# Mutations in a minibinder against a Nocardiopsaceae carrier domain-containing protein

The target was a carrier domain-containing protein from Nocardiopsaceae.

Target sequence: MTVEPDELVREVATEMGEVLGRPALAEDEDFFDSGGDSYRAIEIITRLVARFGPKEETAAEGLQADLLLAIFDESTPAAVASLLQRQER

Starting binder sequence: SLTAEEIIEKFRRIISKLKKSIDDAEERLARDPDDEEARDVLRILARTYRKAVSELEEFLRRNA

In silico complex, binder last:
């Protein structure tokens, strides 16, 4: 299944908003600067892998680690969605 | 199109942030050993930290 890039950014932004108790973040809004922390970031990544990632456990754990590295680099919905989009190839 | 130097600095920054987050989780566990959230977070962060270090080491070997 292929997810459109804009839709994926919106889904990530919505997940980030949900763990912060607010509406979806803007695509360039930094999650950590918006009140996020490592605990909530791990919650988001776990949800995203469950929804959009592989079902095989080893592959899912690999994606989780890659997404965590990405969010610690840049915690915007666009940055996280970009890595998820690459996964579909 | 990051340079090798930019890639190394990016991994160092990520590793530094992971280390700070790990220290925070360890401090929570020291105060409350039954803190399941801190324990789970620490396990995941430690694994991610080891992966980041491993990827940086591999990059350095390939670009030496």
């Amino acid at each position: 299944m292929t997810v459109e890039p804009d839709e994926l950014v919106r889904e990530v932004a919505t997940e980030m908003g949900e763990v912060l108790g607010r509406p979806a973040l803007a695509e360039d809004e930094d999650f950590f600067d918006s009140g996020g922390d490592s605990y909530r970031a791990i919650e988001i990544i776990t949800r995203l892998v469950a929804r959009f990632g592989p079902k095989e456990e080893t592959a899912a754990e690999g994606l989780q680690a890659d997404l965590l590295l990405a969010i610690f680099d840049e915690s915007t919905p666009a940055a996280v969605a970009s890595l998820l989009q690459r996964q579909e190839r | 199109s990051l340079t090798a130097e930019e890639i190394i600095e990016k991994f160092r920054r990520i590793i530094s942030k992971l280390k700070k987050s790990i220290d925070d989780a360890e401090e929570r566990l020291a105060r409350d050993p039954d803190d399941e959230e801190a324990r789970d977070v620490l396990r995941i962060l430690a694994r991610t930290y080891r992966k980041a270090v491993s990827e940086l080491e591999e990059f350095l070997r390939r670009n030496a």

All structures and binding effects described here were inferred by computation, and none was observed experimentally.

## Trial 1: T3S/F11M

The binder's T3 lay in a loop and its F11 in helix 1, neither in steady contact with the target. T3S/F11M amounted to a predicted downgrade to binding, and the starting design remained the baseline. S3 and M11 did not engage the target either, so the contacts left the loss unexplained.

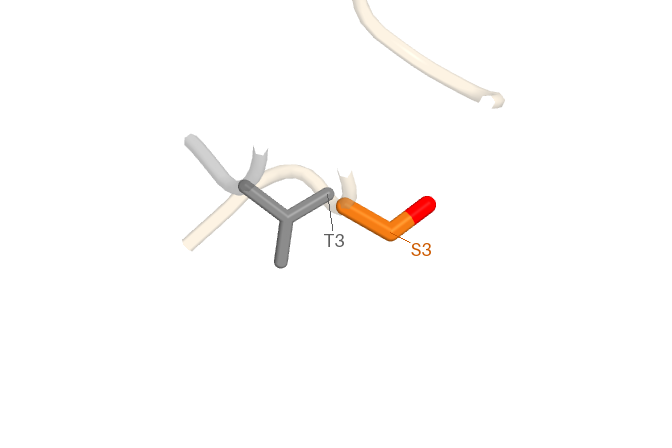
T3S, with the old side chain in gray and the new in orange; target residues, blue in other close-ups, are too distant to be drawn. Throughout, dashed lines are the polar contacts of just the one model drawn; the text follows the consensus of the predictions, so the two can differ.

## Trial 2: K10Q/R47W

The binder's K10, in helix 1, rested against target D73, while its R47, in helix 2, hydrogen-bonded to target Q64. The K10Q/R47W variant was predicted to bind worse and was set aside. Q10 stayed against target D73 and hydrogen-bonded to it, whereas W47 traded the bond to Q64 for contact with target A65. Removing positive charge beside an aspartate or adding a bulky indole could have been responsible.

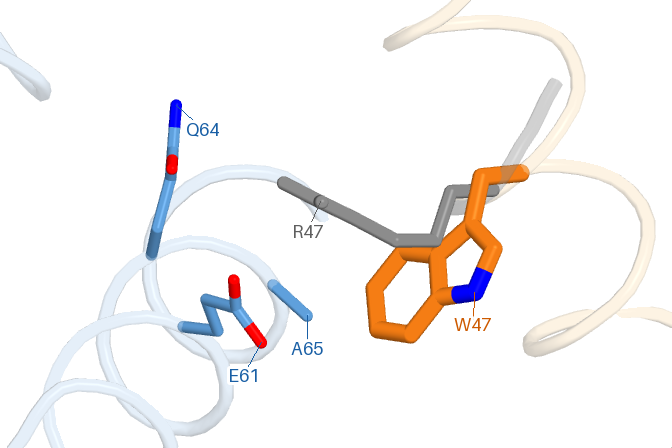
R47W with target E61, Q64 and A65.

## Trial 3: L42A

The binder's L42, in helix 2, had no persistent partner on the target. The computed effect of L42A on binding was favorable, and this variant became the baseline. A42 likewise stayed out of the interface, so the gain was presumably indirect, perhaps arising from how the binder's helices settled together.

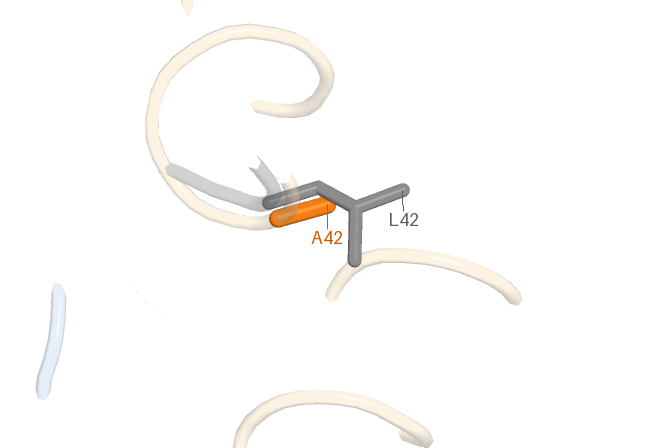
L42A, with no target residue near enough to be drawn.

## Trial 4: A4P/K10R/E26L/E55L

In the new baseline, binder K10 lay against target D73 and formed a salt bridge with it. The binder's A4 and E26, in helix 1, had no steady target contacts, and its E55, in helix 2, grazed target L69. Benchmarked against the baseline, A4P/K10R/E26L/E55L ranked about equally for predicted binding and was not retained. R10 kept the salt bridge and L55 still grazed L69, while binder K51 lost contact with target A65. Arginine appeared to be a workable replacement for lysine, although opposing effects could have cancelled.

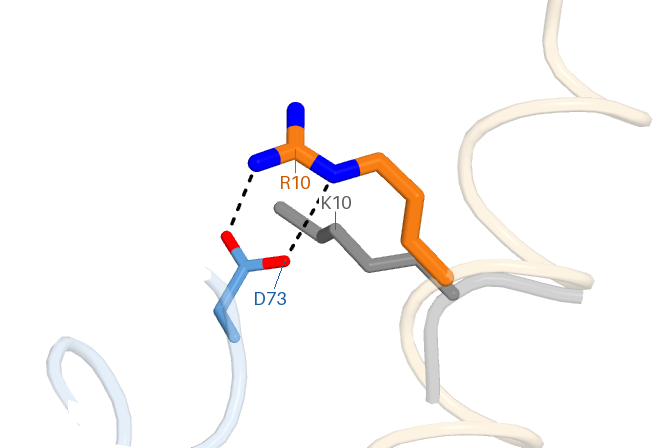
K10R with target D73.

## Trial 5: L18Y/S21H/A25M/K51F

In binder helix 1, L18 and S21 contacted target F72, S21 also hydrogen-bonded to target S38, and A25 brushed target Y39. In helix 2, K51 lay along target A65 and L69 and formed a salt bridge with D66. In the L18Y/S21H/A25M/K51F variant, modelled recognition of the target was far poorer than in the baseline, which was kept. The variant could not be placed reliably on the target, leaving its contacts unknown. Every mutation added bulk, so crowding was a plausible cause, as was the removal of the serine and lysine that had made polar contacts.

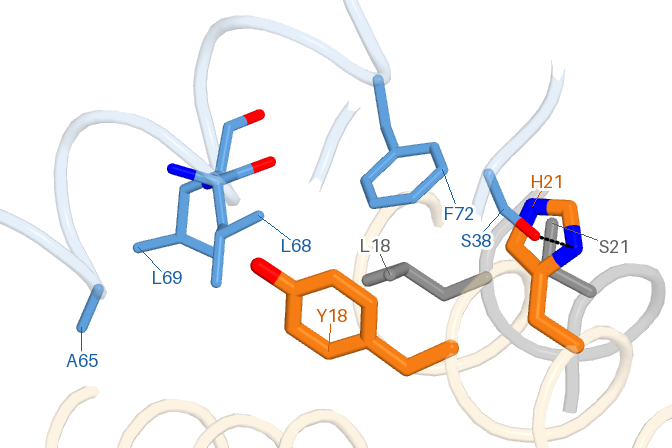
L18Y and S21H with target S38, A65, L68, L69 and F72.

## Trial 6: K10Y/I14L/L18V/D24Y

These mutations all fell in binder helix 1, where K10 paired with target D73, I14 sat against target F72 and D73, L18 also met F72, and D24 had no steady partner. K10Y/I14L/L18V/D24Y represented a large downgrade to predicted binding and was discarded. No dependable bound arrangement emerged. Tyrosine could not reproduce the lysine's salt bridge, and reshaping the aliphatic side chains around target F72 may have spoiled their fit to its ring.

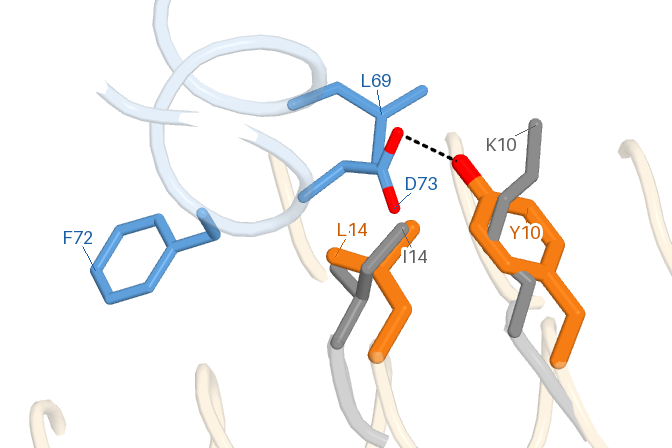
I14L and K10Y with target L69, F72 and D73.

## Trial 7: I14Y

The binder's I14, in contact with target F72 and D73, was replaced by tyrosine. The I14Y variant was predicted to bind far worse, and the baseline stood. Its position on the target was uncertain, but the loss could be assigned to this mutation alone. The space beside target F72 and D73 probably could not accommodate a long, rigid aromatic side chain.

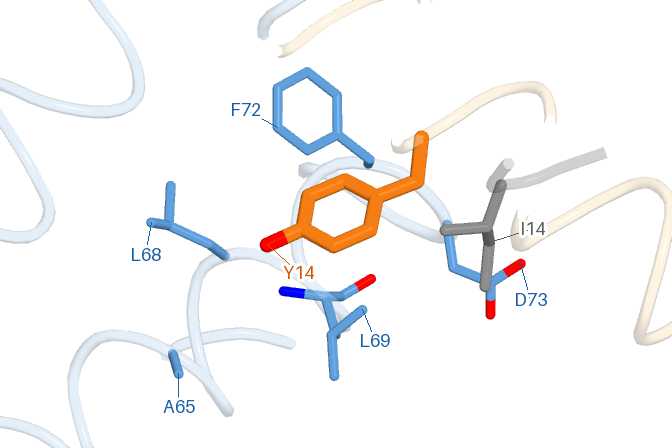
I14Y with target A65, L68, L69, F72 and D73.

## Trial 8: K10R/I14V/E37A/A52G

In binder helix 1, K10 formed its salt bridge with target D73, and I14 contacted target F72 and D73. In helix 2, E37 lay against target Y39 and formed a salt bridge with target R40, while A52 just reached target L69. The computed effect of K10R/I14V/E37A/A52G on binding was strongly favorable, and all four mutations entered the baseline.

R10 retained the bridge to D73, V14 preserved the isoleucine's contacts, and G52 remained at the fringe of L69. A37 still met Y39 but could not pair with R40, and binder K51 lost contact with target A65. No new interaction explained the gain. Three side chains had become smaller, which may have eased the fit, but no mutation could be credited individually.

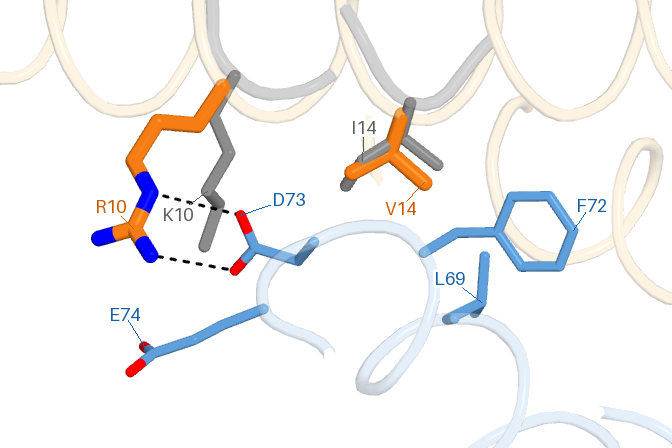
I14V and K10R with target L69, F72, D73 and E74.

## Trial 9: L18F/R28L

The binder's L18 adjoined target F72, while its R28, further along helix 1, lay against target Y39 and hydrogen-bonded to it. Compared with the baseline, L18F/R28L ranked far lower for predicted binding and was rejected. There was no trustworthy complex from which to read contacts. Phenylalanine may have crowded target F72, and leucine at binder position 28 lacked the arginine's hydrogen-bonding group.

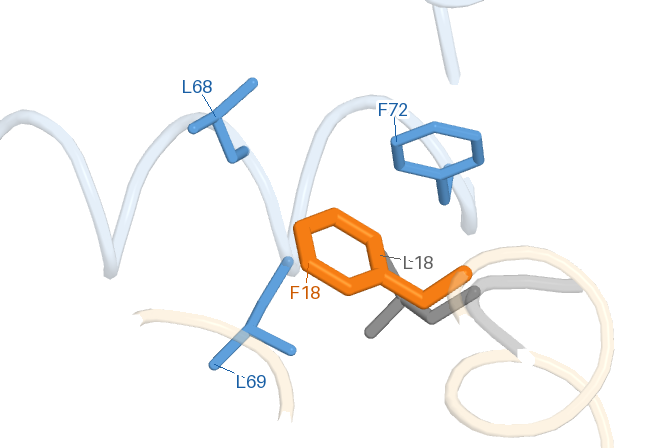
L18F with target L68, L69 and F72.

## Trial 10: Y49R/E55Q

In binder helix 2, Y49 made no steady target contact, and E55 placed its negative charge near that of target D66. In the Y49R/E55Q variant, predicted recognition of the target improved, and both mutations were carried forward. R49 stayed out of the interface, while Q55 lightly touched target D66 and L69. Relief of charge repulsion was a plausible contribution. However, E55L had removed the same charge in trial 4, among different mutations, without a net gain, and an indirect effect of Y49R could not be excluded.

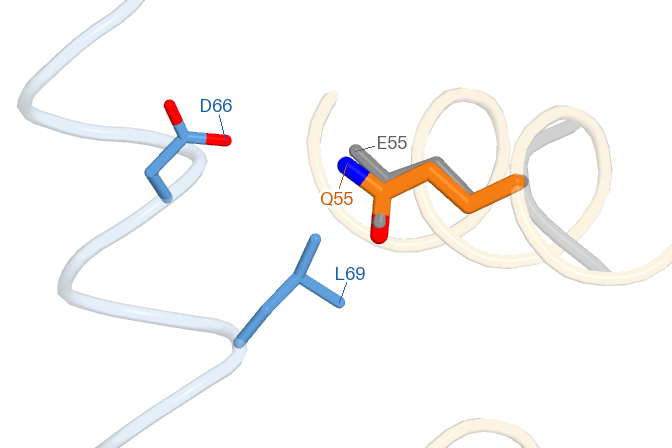
E55Q with target D66 and L69.

## Trial 11: S21G/D40H

The binder's S21 hydrogen-bonded to target S38, whereas its D40, in helix 2, had no regular target partner. S21G/D40H proved a downgrade to modelled binding and was dropped. G21 made only marginal contact with S38, and H40 did not engage the target. Loss of the serine hydroxyl was the most direct explanation, though glycine may also have destabilized the helix and D40H was not tested alone.

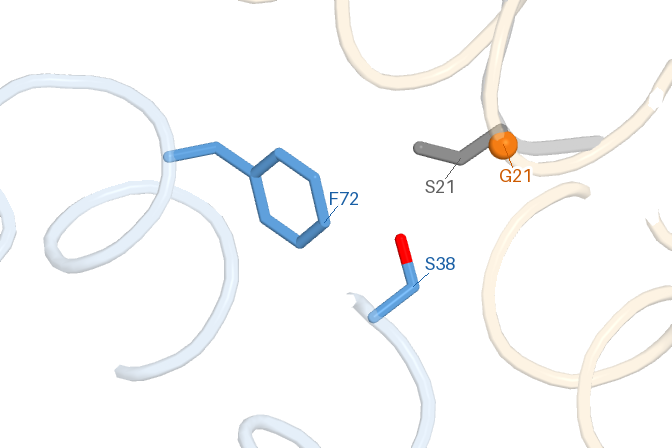
S21G with target S38 and F72.

## Trial 12: A38V/I44W

In binder helix 2, A38 skimmed target Y39 and I44 made hydrophobic contact with target I42. The A38V/I44W variant was computed to bind far worse, leaving the baseline unchanged. Its binding geometry could not be established. Both side chains had grown, and either the large indole near target I42 or the branched valine near target Y39 may have held the surfaces apart.

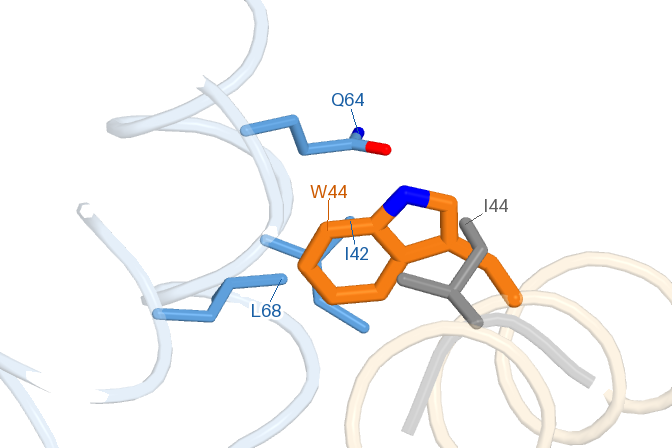
I44W, with the variant superimposed on the earlier design's pose, beside target I42, Q64 and L68.

## Trial 13: R28K/A37F/A38I/R47E

The binder's R28, A37 and, more loosely, A38 surrounded target Y39, with R28 supplying a hydrogen bond. Binder R47 was hydrogen-bonded to target Q64. The predicted effect of R28K/A37F/A38I/R47E on binding was strongly detrimental, and the mutations were not kept.

K28, F37 and I38 all contacted Y39, but the hydrogen bond from position 28 disappeared, and E47 had no steady target partner. Elsewhere, binder D24 gained a hydrogen bond to target Y39, and binder L45 reached target S38. These additions evidently did not compensate. Extra bulk around the tyrosine may have shifted the binder, and glutamate may have been poorly suited to an acidic stretch of the target.

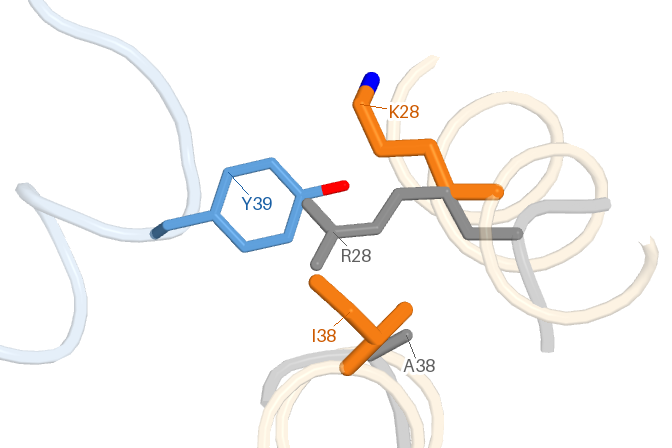
R28K and A38I with target Y39.

## Trial 14: V14T

The binder's V14, seated against target F72 and D73, was changed to threonine. Set against the baseline, V14T ranked about equally for predicted binding, and valine was retained. T14 kept the same partners, and binder R10 gained a salt bridge with target E74 without a clear benefit. Threonine and valine are both small and β-branched, so size and shape seemed to matter more here than strict hydrophobicity.

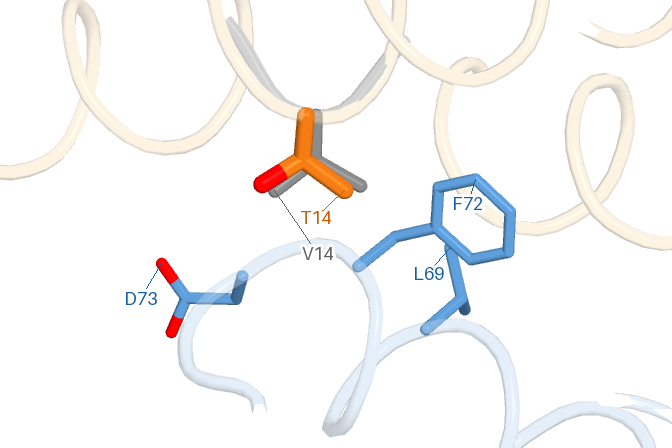
V14T with target L69, F72 and D73.

## Trial 15: R28L

This trial changed only binder R28, which both leaned on target Y39 and hydrogen-bonded to it. In the R28L variant, computed recognition of the target was poorer, so arginine stayed. L28 made no steady target contact, probably being too short to reach the tyrosine. The loss was smaller than for L18F/R28L, suggesting that L18F had carried its own cost, although the baselines differed.

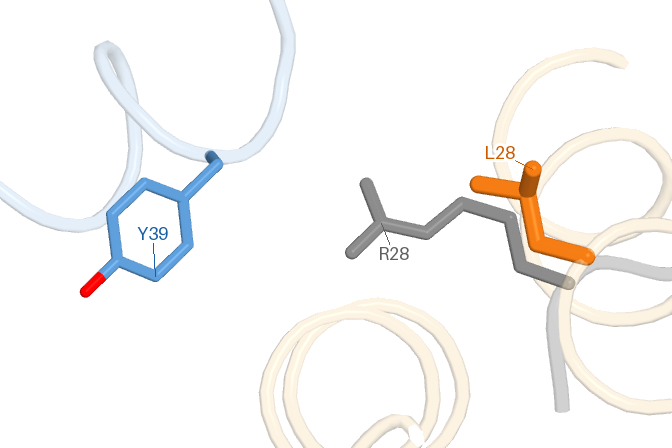
R28L with target Y39.

## Trial 16: R47H

Histidine replaced binder R47, the hydrogen-bond partner of target Q64. R47H emerged as a roughly neutral mutation for predicted binding and was not adopted. H47 lost the bond and only brushed target A65. That bond therefore appeared dispensable, and the losses in trials 2 and 13 more likely reflected the particular replacements or the accompanying mutations.

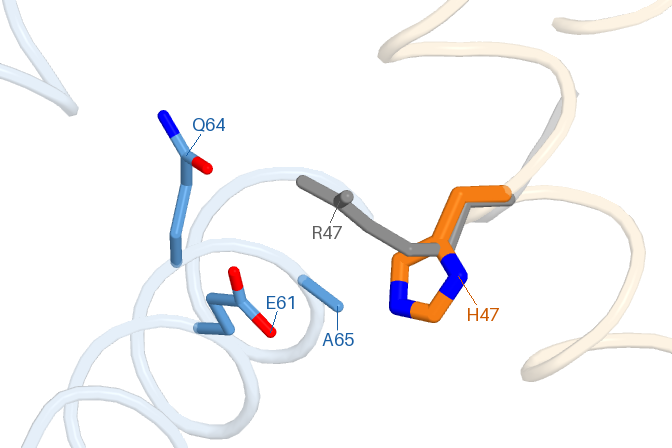
R47H with target E61, Q64 and A65.

## Trial 17: T48R

The binder's T48, in helix 2, nestled against target L68 and L69. The T48R variant was predicted to bind far worse and was discarded. No reliable placement on the target was obtained. A long, charged side chain was probably difficult to fit against a leucine surface that offered it no countercharge.

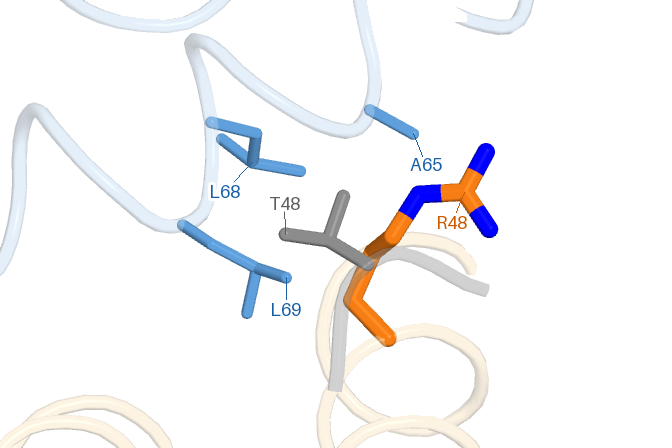
T48R with target A65, L68 and L69.

## The final design

The best design was the baseline established in trial 10. It carried K10R/I14V/E37A/L42A/Y49R/A52G/E55Q, had a confidently modelled interface, and was predicted to bind far better than the starting design.

Final binder sequence: SLTAEEIIERFRRVISKLKKSIDDAEERLARDPDDEAARDVARILARTRRKGVSQLEEFLRRNA

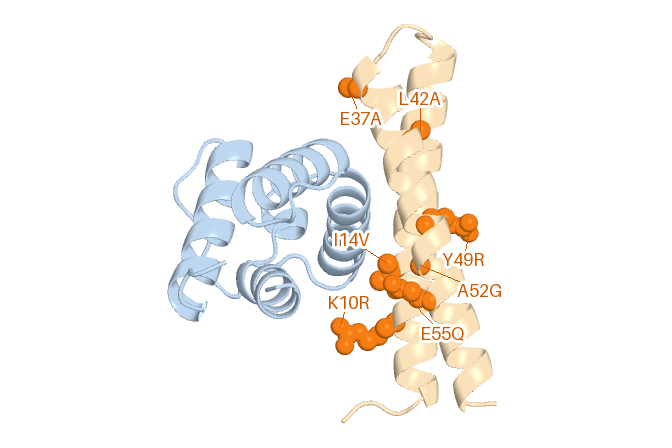
The final complex, with the target in pale blue, the binder in pale orange and side chains that differ from the start as orange spheres.

## What the predictions favored

Along binder helix 1, the predictions favored a close fit around target F72, supplied by a small β-branched residue at position 14 (valine or threonine), leucine at 18, and K17, which also hydrogen-bonded to the F72 backbone. Polar contacts flanked this patch: a positive residue at 10 for target D73, serine at 21 for target S38, and arginine at 28 for target Y39.

Along binder helix 2, the favored design placed A37 and V41 against target Y39, the aliphatic V41, I44 and L45 against target I42, and the compact T48 against target L68 and L69. Binder K51 paired with target D66, with an uncharged Q55 nearby, and position 47 accepted arginine or histidine. Outside the interface, alanine was preferred to leucine at binder position 42. The binder's K17, V41 and L45 were never varied, so their roles rested on modelled contacts alone.

The clearest changes to avoid, each tested alone, were tyrosine at binder position 14, arginine at 48 and, less severely, leucine at 28. Added bulk at 18, 21, 37, 38 or 44 was also suspect, though it was tested only in combinations. Overall, the predictions favored compact side chains against this target's hydrophobic residues, bordered by hydrogen-bonding groups and by positive charges facing its aspartates.